# Designing a nanobody against an RNA binding protein from Thermoprotei

The target is an RNA binding protein from the archaeal class Thermoprotei, or possibly one domain of it.

Target sequence: MLRRIGIAHHYTNLKNLVVKLSTVPPLYIPVYTYSMKRVGTIYDVIGRVDSPYGLVRPVSIDQSLLGQSIYVKESDVAKRGRRK

Its site comprises strand residues Y28, Y43 through R48, P52 and L55, and loop residues V24, P25, L27 and V49. The binder is a nanobody with three binding loops, CDR1 to CDR3.

Starting nanobody: EVQLVESGGGLVQPGGSLRLSCAASGRTSSIAATAWYRQAPGKGRELVAGINIFGRIGYADSVKGRFTISRDNAKNTLYLQMNSLRPEDTAVYYCAASLTFRRSELRPRPEDYDYWGQGTLVTVSS

Numbering runs sequentially along each chain, not by an antibody scheme. All structures and binding outcomes here come from computation, not from measurement. Each variant is built on the best design so far, called the baseline, and compared with it.

## CDR2 and the middle of CDR3

What does F54V do in CDR2, where the binder's phenylalanine rests against target V24? The modelled interface deteriorates sharply, and the nanobody has no reliable placement. Valine may be too short to maintain this hydrophobic contact.

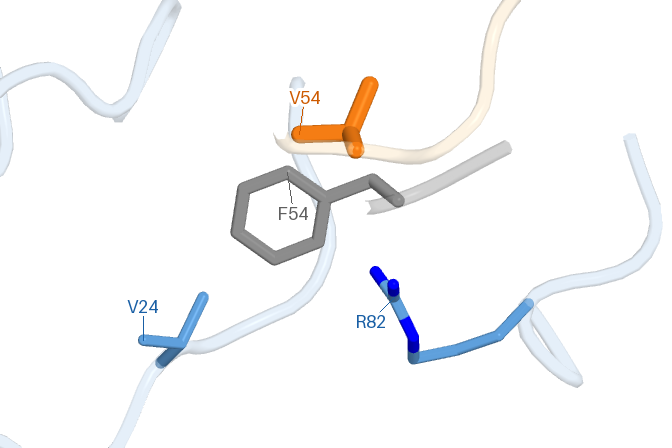
F54V overlaid on the baseline pose near target V24 and R82, with the old side chain gray, the new one orange and target residues blue. Only one of the repeated predictions is pictured each time, with dashes for its possible hydrogen bonds; the text counts only contacts that most of the models share.

How does F101V fare in CDR3, where F101 lies along target V45, I46, G47 and R48 and shares a backbone hydrogen bond with G47? It is predicted to impair binding severely. No dependable pose emerges, perhaps because a small branched side chain cannot cover the strand as a flat ring does.

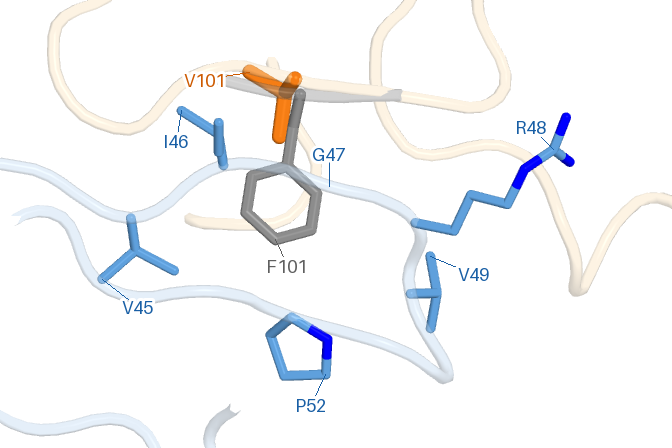
F101V overlaid on the baseline pose beside target V45 through V49 and P52.

What about R103L? The binder's arginine touches target L27 and V45 and hydrogen-bonds to the P25 backbone, while its own backbone bonds to D44 and V45. The predicted effect is positive, and R103L enters the baseline. Leucine gives up only the P25 bond, and binder I53 gains contact with target V49. An aliphatic side chain plausibly suits the nonpolar L27 and V45.

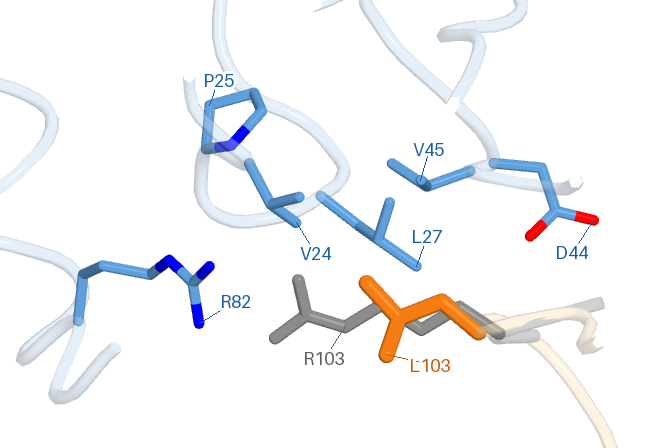
R103L among target V24, P25, L27, D44 and V45.

What happens when A32Y, F101E and R102K come together? Binder A32 in CDR1 grazes target V49, F101 covers the strand, and R102 touches target I46 and forms a salt bridge with D44. The combination is expected to hurt greatly and yields no trustworthy pose. Putting a charge in place of the ring is a possible cause, but the mutations cannot be separated.

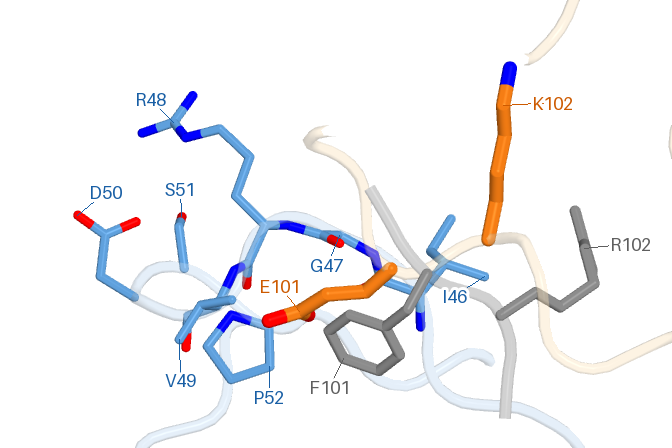
F101E and R102K overlaid on the baseline pose, with target I46 through P52.

How does F101W, which enlarges the ring lying on target V45 through R48, compare? The predicted effect is strongly negative, with the binding position left uncertain. Aromatic character alone seems insufficient, and tryptophan may be the wrong shape for this surface.

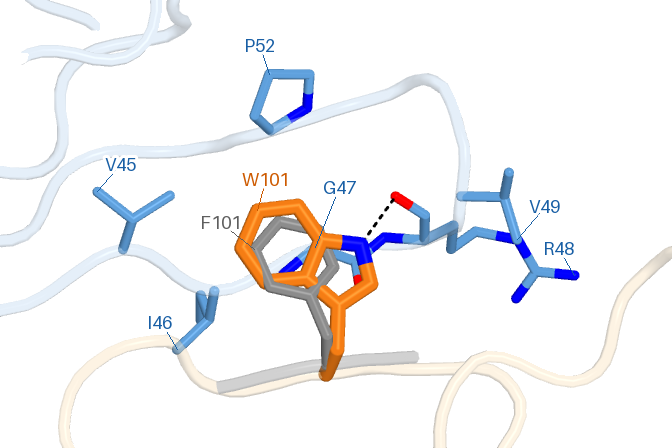
F101W beside target V45 through V49 and P52.

And L103W, replacing the leucine that touches target L27 and V45? The modelled interface deteriorates. Tryptophan retains L27 and the backbone bonds but loses the packing against V45. Binder F101 now reaches target P52, while R102 and S104 no longer sit snugly against D44, suggesting that the ring shifts the loop.

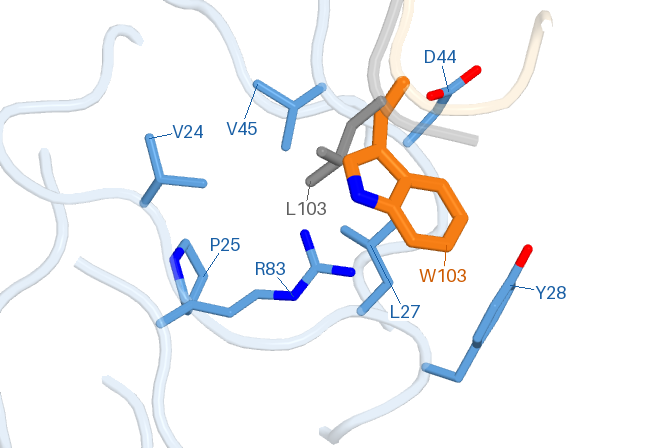
L103W with target V24, P25, L27, Y28, D44 and V45.

What does L103F do at that same contact with target L27 and V45? It is expected to hurt badly. Phenylalanine also keeps L27 and the backbone bonds, with the same losses of packing at V45 and D44. Rings appear to fit poorly here, though the contacts do not clearly explain why the smaller one fares worse.

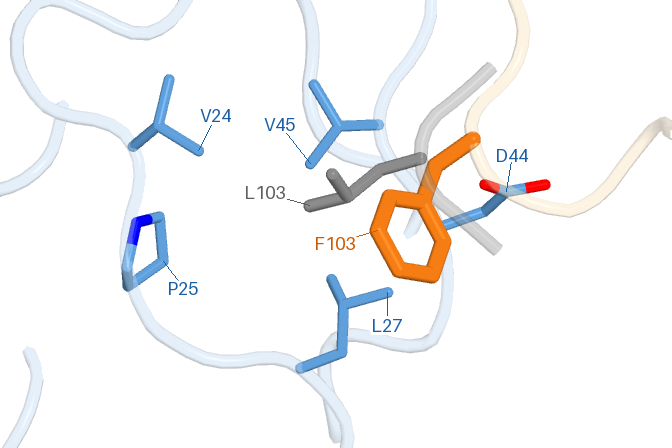
L103F with target V24, P25, L27, D44 and V45.

## The D44 contact and the flanks of CDR3

What follows from S104D, given that the binder's serine nestles against target D44 and hydrogen-bonds to it through both backbone and side chain? A large loss in binding is predicted, and the complex has no well-defined arrangement. Aspartate removes a hydroxyl donor and probably repels the negatively charged D44.

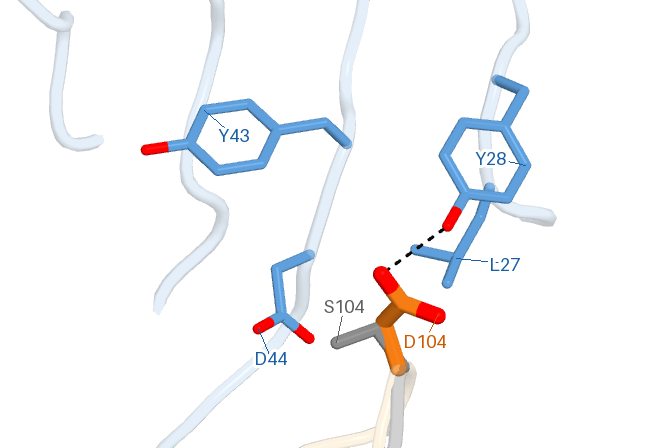
S104D near target L27, Y28, Y43 and D44.

How do S98A, T100F and P108T fare together? Binder T100 touches target G47, while the other two have no lasting target contact. The modelled interface improves, and all three are carried forward. F100 still meets G47, and A98 and T108 make no steady contact. A ring may cover the backbone exposed at glycine better, but no single mutation can be credited.

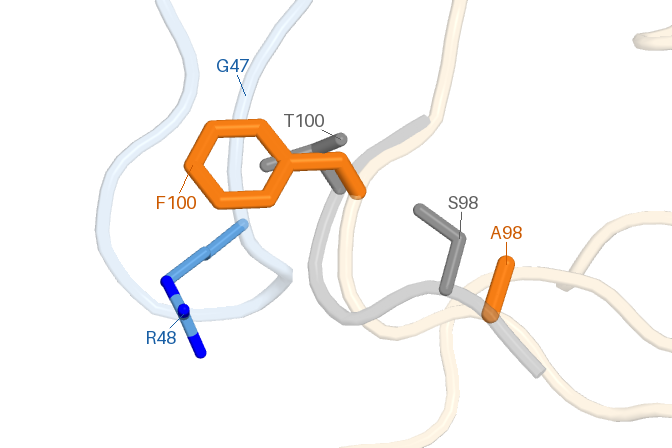
T100F and S98A with target G47 and R48.

What does L106I do at a CDR3 position with no persistent target contact? It is predicted to improve binding and joins the baseline. Isoleucine has no such contact either, so the contacts leave the gain unexplained. An effect on loop shape is possible.

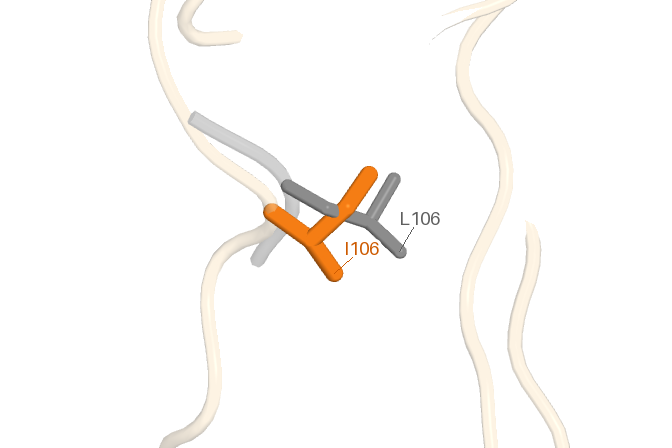
L106I, with no target residue close enough to draw.

What if F101P, L103I and S104Y are combined, changing the residues on the target strand, on L27 and V45, and on D44, respectively? The modelled interface deteriorates greatly, leaving no credible pose. Proline removes the aromatic ring and a backbone hydrogen-bond donor, which could disrupt pairing with the strand, although any of the three may contribute.

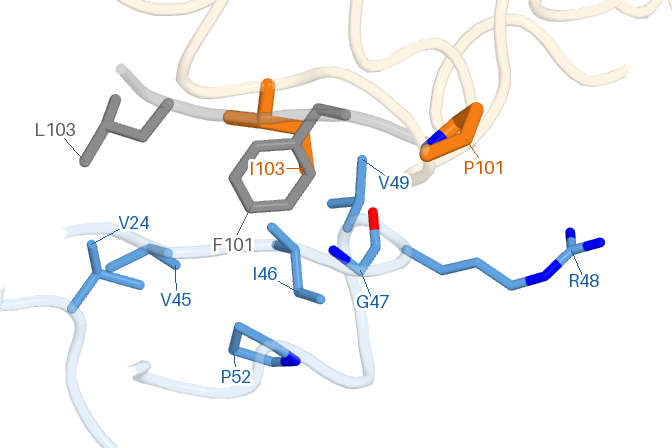
L103I and F101P overlaid on the baseline pose near target V24, V45 through V49 and P52.

How about R107P, at a CDR3 arginine that does not consistently reach the target? The predicted effect is negative. Proline makes no steady contact either, and binder S104 loses its close packing with target D44. A more constrained backbone may alter how the loop sits.

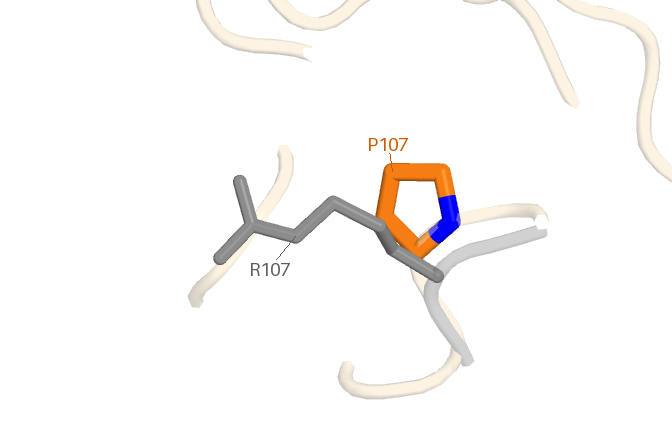
R107P, with no target residue within drawing range.

What does S104Y do alone, replacing the serine bonded to target D44? It is predicted to impair binding substantially. Tyrosine touches target Y28 and keeps the backbone bond to D44, but loses the side-chain bond and packing there. The new aromatic contact apparently cannot replace a small, well-placed hydroxyl.

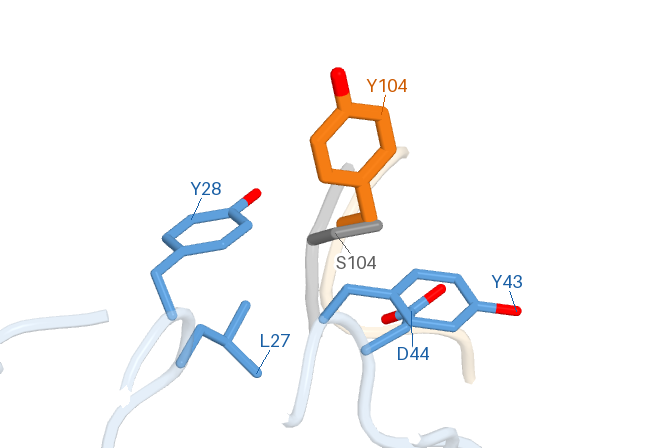
S104Y near target L27, Y28, Y43 and D44.

What comes of A32L, L103V and S104N? Beforehand, binder A32 brushes target V49, L103 meets L27 and V45, and S104 bonds to D44. The set is expected to hurt severely, and the nanobody cannot be placed with confidence. Valine may lack reach and asparagine may fit D44 poorly, but neither is isolated.

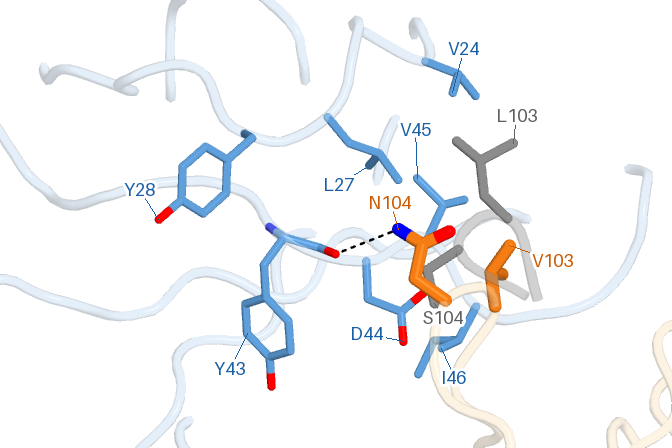
L103V and S104N with target V24, L27, Y28 and Y43 through I46.

## The CDR2 edge and the strand-facing residues

What is the effect of N52L, at a CDR2 asparagine without a stable target contact? Predicted binding is essentially unchanged, so the baseline keeps N52. Leucine adds no contact, and neighbouring I53 loses its touch on target V49, which suggests that this contact matters little.

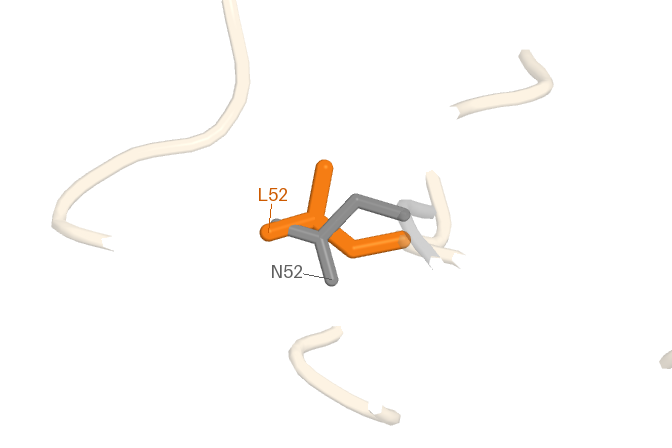
N52L, with no target residue near enough to show.

How does F101Q fare in place of the ring along target V45 through R48? The predicted effect is strongly negative. Glutamine preserves the backbone bond with G47 but none of the packing. Together with valine and tryptophan, this points to a need for phenylalanine's particular size and flat, nonpolar face.

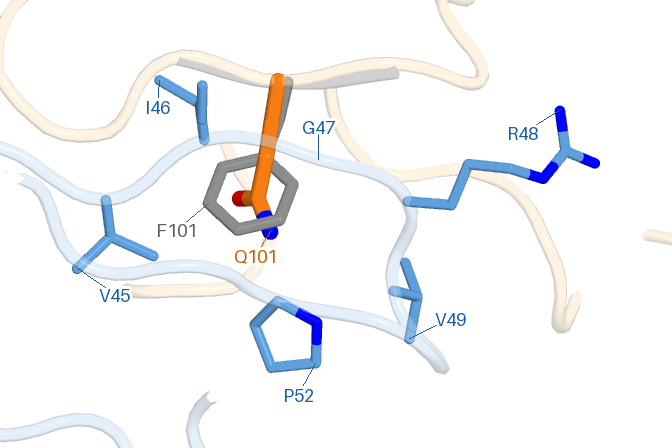
F101Q beside target V45 through V49 and P52.

What happens when L103R returns arginine to the spot where leucine touches target L27 and V45? The modelled interface holds about level, and leucine stays. Arginine keeps those contacts and the backbone bonds and regains the P25 bond, while binder I53 and S104 lose their packing against target V49 and D44. Leucine's earlier advantage may therefore depend on the surrounding sequence.

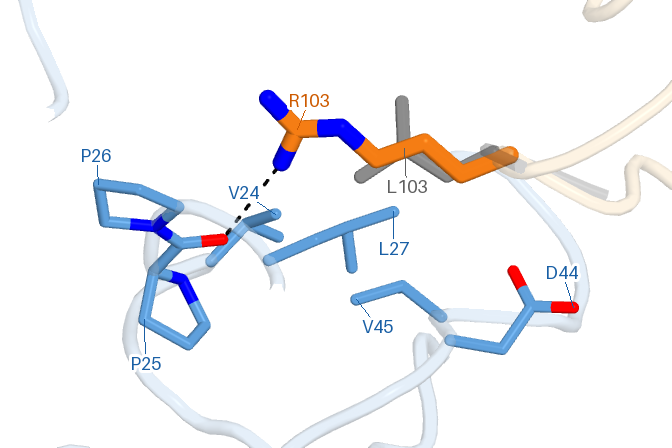
L103R with target V24 through L27, D44 and V45.

What do F100S, F101W and S104N do jointly? In this baseline, binder F100 touches target I46 as well as G47, F101 covers the strand, and S104 bonds to D44. The modelled interface deteriorates steeply, with no reliable pose. F101W was very damaging alone in an earlier baseline and may be sufficient, leaving the roles of the others unknown.

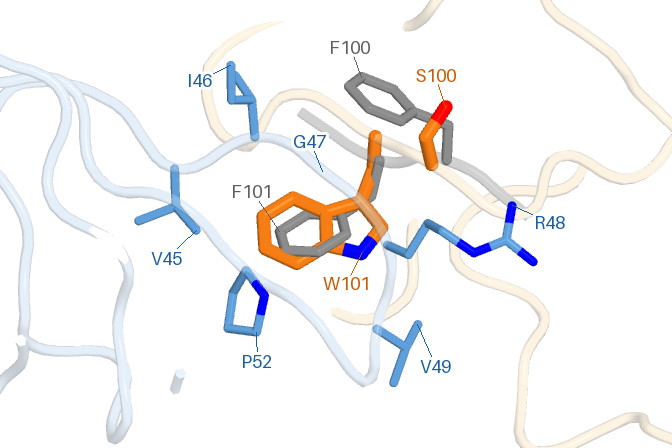
F101W and F100S beside target V45 through V49 and P52.

## The whole interface

The best design carries S98A, T100F, R103L, L106I and P108T, all in CDR3. It is predicted to bind far better than the starting nanobody, with moderate confidence in the modelled interface.

Best design: EVQLVESGGGLVQPGGSLRLSCAASGRTSSIAATAWYRQAPGKGRELVAGINIFGRIGYADSVKGRFTISRDNAKNTLYLQMNSLRPEDTAVYYCAAALFFRLSEIRTRPEDYDYWGQGTLVTVSS

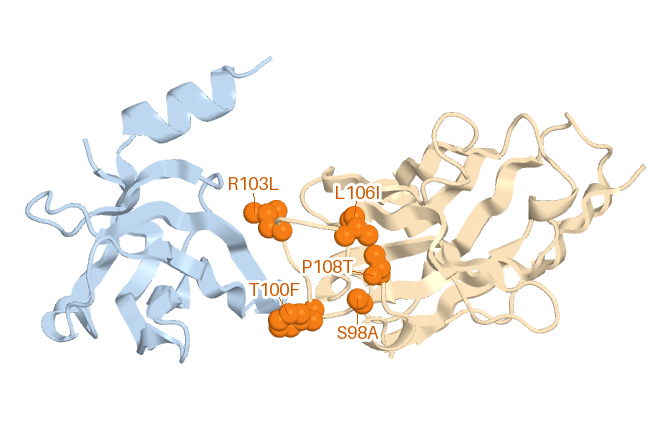
The whole complex, with the target pale blue, the binder pale orange and side chains that differ from the start as orange spheres.

The predictions favor a CDR3 that runs along target D44 through R48, held by backbone hydrogen bonds from binder positions 101, 103 and 104. They favor phenylalanine at 101 to cover the strand, and serine at 104 to bond with target D44 beside the salt bridge from binder R102. Position 103 does best with a side chain that reaches both target L27 and V45, meaning leucine or, in the later baseline, arginine. Around this core, binder F54 covers target V24, L99 meets R48, and F100 lies on I46 and G47, though F100 is supported only together with A98 and T108. Isoleucine is preferred to leucine at 106 for reasons the contacts do not reveal.

On the binder, the predictions argue against valine at 54, replacing F101, aromatic rings at 103, an acidic or bulky residue at 104, and proline at 107.